Q: What surface does this nanobody cover on its target, a DUF3887 domain-containing protein from Halalkalibacter?

Target: MNMKKYVSVFAAGLIALMLASCGNEEGDAGNTEGVEEKERIAETFIQQLADGNYNEAREQFDETMREAISETELAQTWEEIELQLGAFIEYEYQSTEVEDGFTIVLLEGLFEGQDVILSVSINENDEISGFYIH

Starting nanobody: QVQLQESGGGLVQPGGSLRLSCAASGSTFIILAMGWYRQAPGKQRELVAAILKNGKTDYADSVKGRFTISRDNAKNTVYLQMNSLKPEDTAVYYCTAKSFVSEDPYWGQGTQVTVSS

Folding the sequences together gives this model.
Amino acid sequence: MNMKKYVSVFAAGLIALMLASCGNEEGDAGNTEGVEEKERIAETFIQQLADGNYNEAREQFDETMREAISETELAQTWEEIELQLGAFIEYEYQSTEVEDGFTIVLLEGLFEGQDVILSVSINENDEISGFYIH
Amino acid sequence: QVQLQESGGGLVQPGGSLRLSCAASGSTFIILAMGWYRQAPGKQRELVAAILKNGKTDYADSVKGRFTISRDNAKNTVYLQMNSLKPEDTAVYYCTAKSFVSEDPYWGQGTQVTVSS
């Protein structure tokens, strides 16, 4: 009952179903190779959005997300985020979790009006499979 | 804040058809996925059908071939055409939607579908 089994039907990188499982057992804890690269990918993605480089940011998506979200729609999403939270100032790395073959990188996003958590989920192929704001 | 408004439920005889509709309003972000879950008395809520913005669909085995999900992206509206209805399809049907940047999906209040001879 506690498992969020809905991810498969919403496909678009919804690995976030396990974000509430912080502190769980390290089921795949032995495979931390490549985590630093995925952290760099997440940080680069946020900086690309902040710099207005939406085409480059979108190119980091997996196929499902690229097919679902156009460059224009990604730009509109970031602009709406800044409308609601104020202009983006900077990010600060917070933590990384590996879950079910996905790497979830959490960055603290500092915006003029409010600080939030930016969650970037990355699959085993170094492709972004999810982007969420908490 | 996204609000989901279902319509189209009701009472129908076995073998009949119903068409459910659900419109999402208040979303400032793209709605990536929309779908339907149902819950019969005494049972857990279960997926019926889901559809992504790009048109990809998924169905529960129990409804494949009888139900068809579709969506109108411009209106943020999802439809469920339910044909060849059986008494076991009786349930409250809930609309759900997942926006691009929100981790949790949104849920409607539900619409009753009753299939009774």

A: It covers a helical patch of hydrophobic and acidic residues, the C-terminal strand and part of the N-terminal helix. Every structure and effect described here is computed by a model, not measured. Numbering is sequential along each chain, not an antibody scheme. Substituted residues are the binder's, and their contact partners are the target's.

Q: What happens in the first trial, L32→H + D104→E?

A: L32 in CDR1 grazes A68 and I69, while D104 in CDR3 has no steady partner. Predicted affinity is much lower, and no reliable pose emerges. Those sparse contacts don't explain the drop.

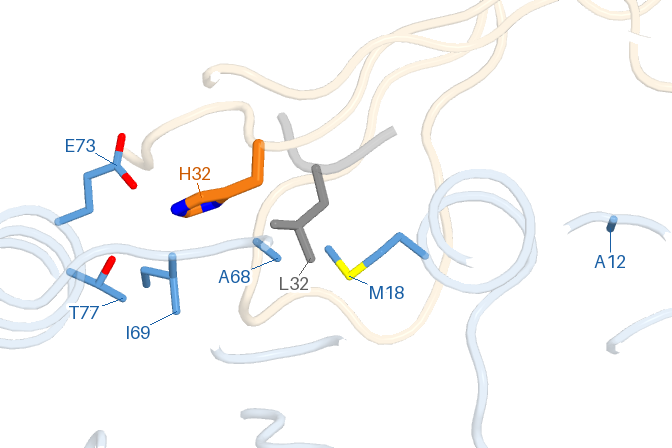
L32→H is shown near target A68 and I69, with the old side chain gray, the new one orange and target residues blue. In every panel, a dashed line is a polar contact in that particular model; the text goes by what most predictions agree on, which may be fewer bonds.

Q: And L52→T + F100→S?

A: L52 in CDR2 brushes V9; F100 in CDR3 nestles among M65, I69, L74, T77 and F131. Predicted affinity is lower. The binder shifts, T52 meets L14, and S100 only skims the patch, probably too small and polar to replace the ring.

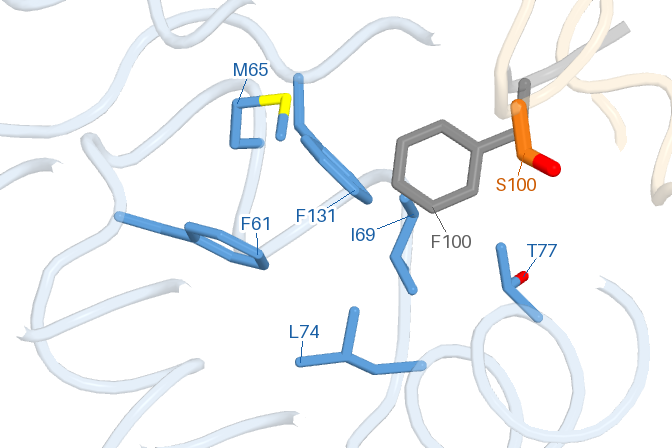
F100→S is shown with target M65, I69, L74 and F131.

Q: What about F29→L + L32→E?

A: F29 in CDR1 lies against T77, E80, I81 and Q84, and L32 lightly touches A68 and I69. The pair gives far lower predicted affinity, with no dependable pose. Lost aromatic surface or added negative charge near an acidic helix could be responsible.

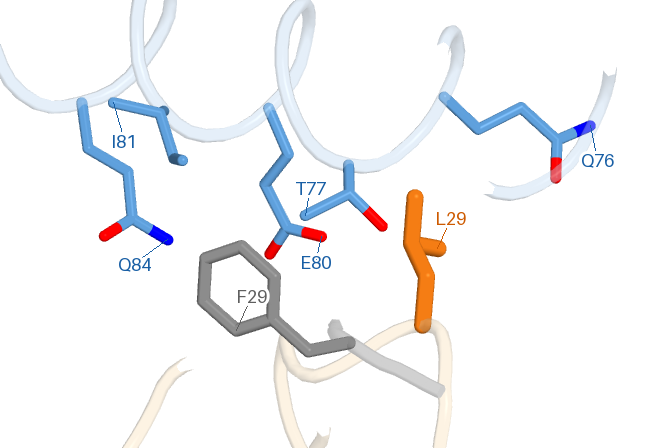
F29→L is shown with target T77, E80, I81 and Q84.

Q: How does A33→M + K53→I + V101→M + E103→L fare?

A: A33 contacts F10, and K53 bonds to A68's backbone and forms a salt bridge with E73. V101 sits against F131 and I133, while E103 hydrogen-bonds to H134. Predicted affinity falls sharply, leaving the placement uncertain. Hydrophobic replacements cannot keep the polar bonds of K53 and E103, which may contribute.

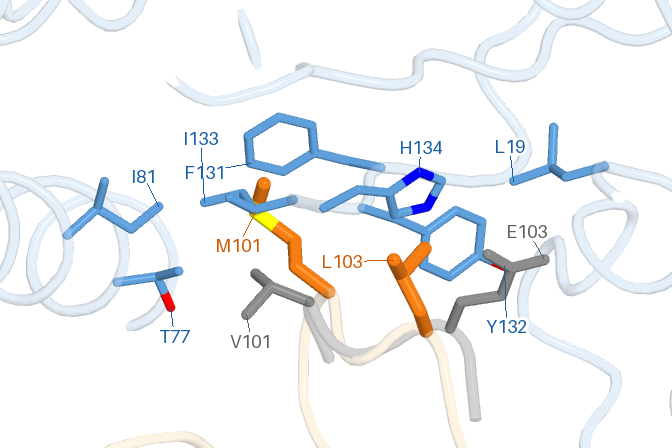
E103→L + V101→M is overlaid on the parent pose beside target F131, I133 and H134.

Q: And I30→L + N54→E + F100→W + S102→P?

A: I30 rests on I69 and E73, F100 occupies the hydrophobic patch, and N54 and S102 graze E67 and Y132, respectively. Predicted affinity is much lower, without a convincing complex. Tryptophan might crowd the patch, and glutamate might repel target E67.

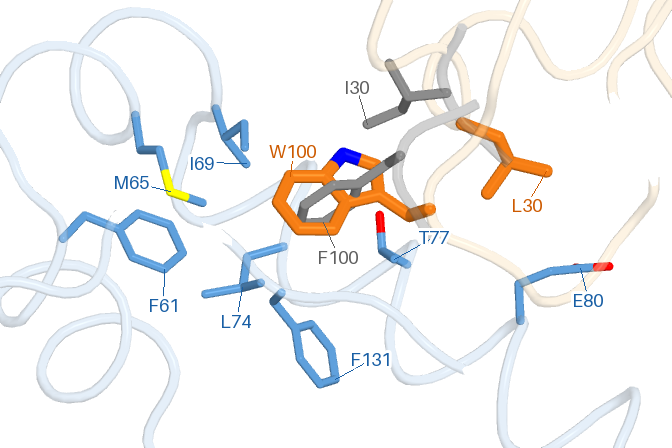
F100→W + I30→L is shown with target M65, I69, L74 and F131.

Q: What does F29→Q + L32→Y + K98→L + V101→I do?

A: F29 and, faintly, L32 touch the helical patch; K98 meets F10, and V101 pairs backbones with I133. Modelled affinity drops steeply. No trustworthy pose remains, so the loss of F29's packing is only one candidate cause.

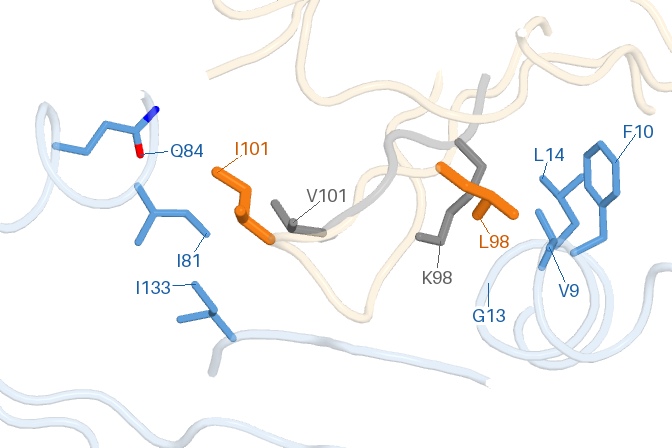
V101→I + K98→L is shown with target F10, I81 and I133.

Q: What about T28→N + L32→R + N54→G + V101→P?

A: T28 contacts E80 and hydrogen-bonds to Q84, L32 and N54 make glancing contacts, and V101 bonds to I133. Predicted affinity is far lower and the pose unresolved. Proline lacks a backbone NH, so it could disrupt pairing with the target strand.

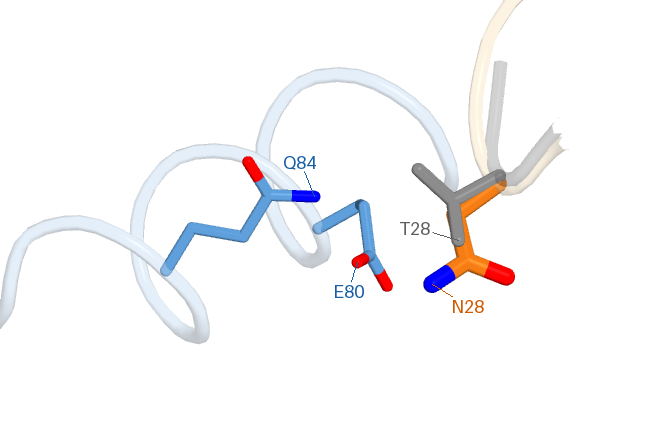
T28→N is overlaid on the parent pose beside target E80 and Q84.

Q: And L32→G + M34→V + S102→D + D104→N?

A: L32 skims A68 and I69, M34 skims F10, and S102 skims Y132; D104 has no regular contact. Predicted affinity is again much lower, with no clear placement. Perhaps the smaller residues at 32 and 34 support CDR1's shape less well.

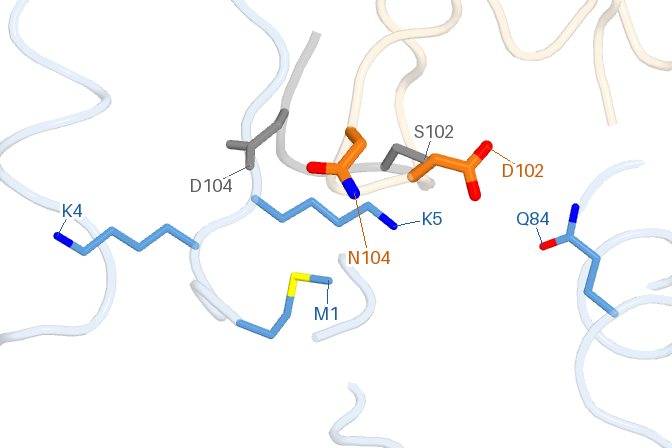
S102→D + D104→N is shown with target M1, K4, K5 and Q84.

Q: How about I30→N + F100→M?

A: Both original residues press against I69, with F100 reaching across the surrounding patch. The result is far lower predicted affinity and no settled pose. A polar amide and a flexible methionine may cover this surface poorly.

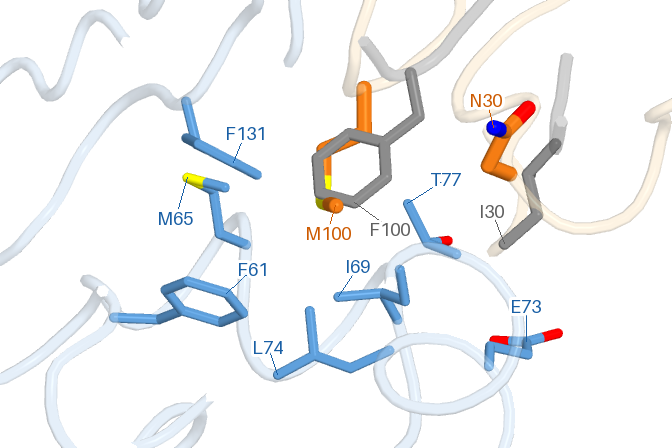
F100→M + I30→N is shown with target I69, E73, L74 and F131.

Q: What does P105→L do?

A: The parent sequence is still the starting one, where P105 in CDR3 has no steady contact. Predicted affinity is higher, and this becomes the parent sequence. L105 also lacks a steady partner, but the pose shifts and binder N54 settles against E67. Removing proline's backbone constraint may let the loop rearrange.

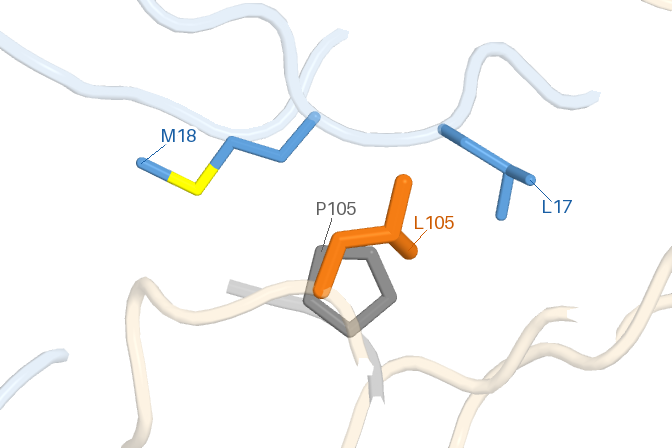
P105→L is shown with target L17 and M18.

Q: From there, what about I30→Y + T57→S + S102→R + E103→D?

A: I30 contacts I69 and E73, T57 has no stable partner, S102 grazes Y132, and E103 lies against Y132 and bonds to H134. Predicted affinity is much lower, and the pose is uncertain. Tyrosine may be too bulky, or aspartate too short to reach H134.

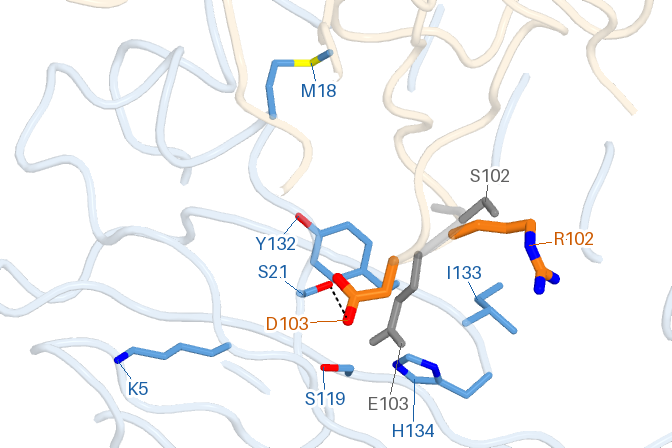
E103→D + S102→R is shown with target Y132, I133 and H134.

Q: And T28→Y + I30→W + N54→Y + E103→G?

A: T28 touches E80, I30 touches I69 and E73, and N54 and E103 hydrogen-bond to E67 and H134, respectively. Predicted affinity plunges, with no credible pose. The aromatic rings could crowd the helices, while glycine removes the side chain that reaches H134.

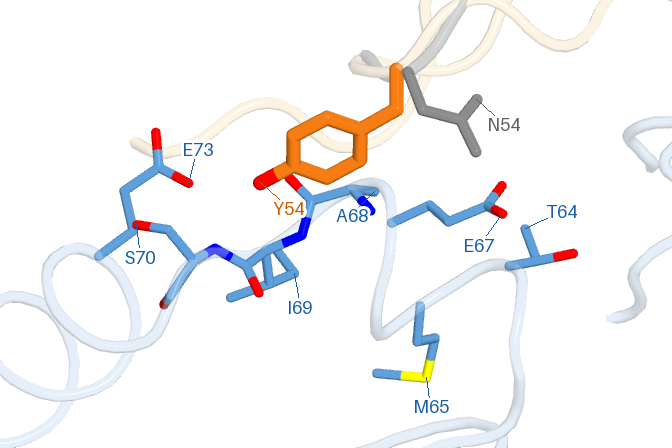
N54→Y is overlaid on the parent pose beside target E67 and A68.

Q: What comes of T28→S + S102→L?

A: T28 rests on E80, and S102 just reaches Y132. Predicted affinity rises, so both substitutions join the parent sequence. S28 keeps the E80 contact and L102 leans on I133, although binder F100 loses its packing with F131, and E103 with Y132. The new hydrophobic contact may help, but neither substitution is tested alone.

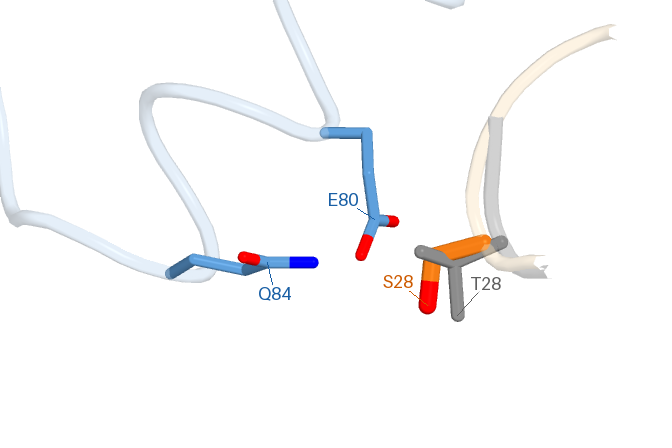
T28→S is shown with target E80 and Q84.

Q: How does I30→T + A33→V + K56→D + K98→Q fare?

A: In this parent sequence, I30 contacts I69 and E73, A33 brushes M18, K56 meets L14, and K98 meets Y132. The set has higher predicted affinity and is carried forward. T30 retains I69, while V33, D56 and Q98 only graze Y6, T64 and Y132, respectively. The binder shifts from target L14 toward M3, and F100 regains F131 and E103 regains Y132. That reseating may explain the gain, which no single substitution can claim.

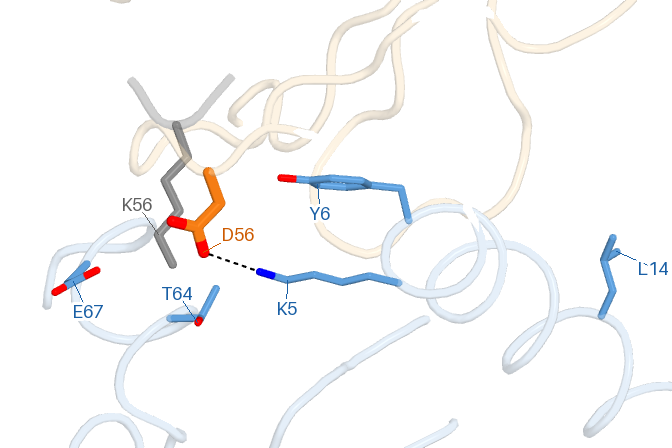
K56→D is shown with target Y6, L14 and T64.

Q: And T57→N + V101→F?

A: T57 has no lasting contact; V101 fits against T77, F131 and I133. Predicted affinity is far lower, so the parent sequence stays. N57 remains unengaged, while F101 keeps the backbone bond to I133 and adds I81. However, binder F29 loses I81 and L102 loses I133, suggesting that the larger ring displaces its neighbours.

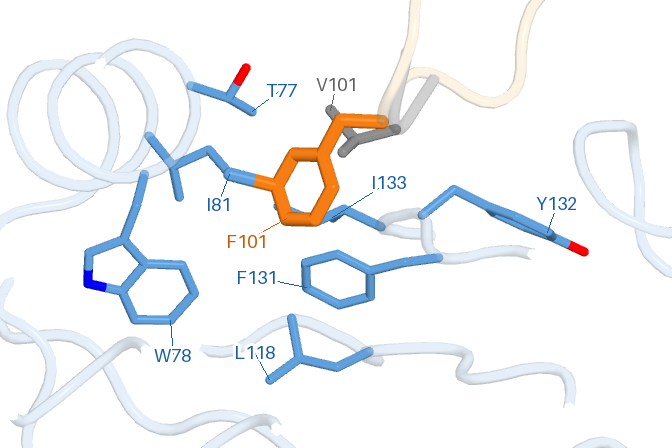
V101→F is shown with target T77, I81, F131 and I133.

Q: Which design is best overall?

A: It carries T28→S + I30→T + A33→V + K56→D + K98→Q + S102→L + P105→L. Its predicted affinity is far higher than the starting nanobody's, and its interface is confidently modelled.

Final sequence: QVQLQESGGGLVQPGGSLRLSCAASGSSFTILVMGWYRQAPGKQRELVAAILKNGDTDYADSVKGRFTISRDNAKNTVYLQMNSLKPEDTAVYYCTAQSFVLEDLYWGQGTQVTVSS

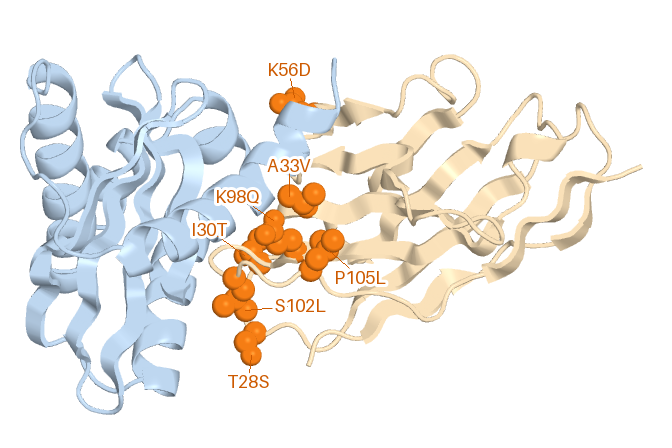
The final complex shows the target in pale blue and the binder in pale orange, with substituted side chains as orange spheres.

Q: What does this target want from a binder?

A: The predictions favor phenylalanines at binder positions 29 and 100 against the helical patch, and a compact valine at 101 pairing backbones with target I133, with leucine beside it at 102. Around this core, they favor keeping binder K53, N54 and E103 as polar partners for target E73, E67 and H134. Small hydroxyl side chains fit at 28 and 30, and leucine is preferred to proline at 105.

They disfavor bulky rings at 30 or 101 and replacing F29, F100 or even the lightly contacting L32. Those cautions all come from combined substitutions, so each position's share remains uncertain.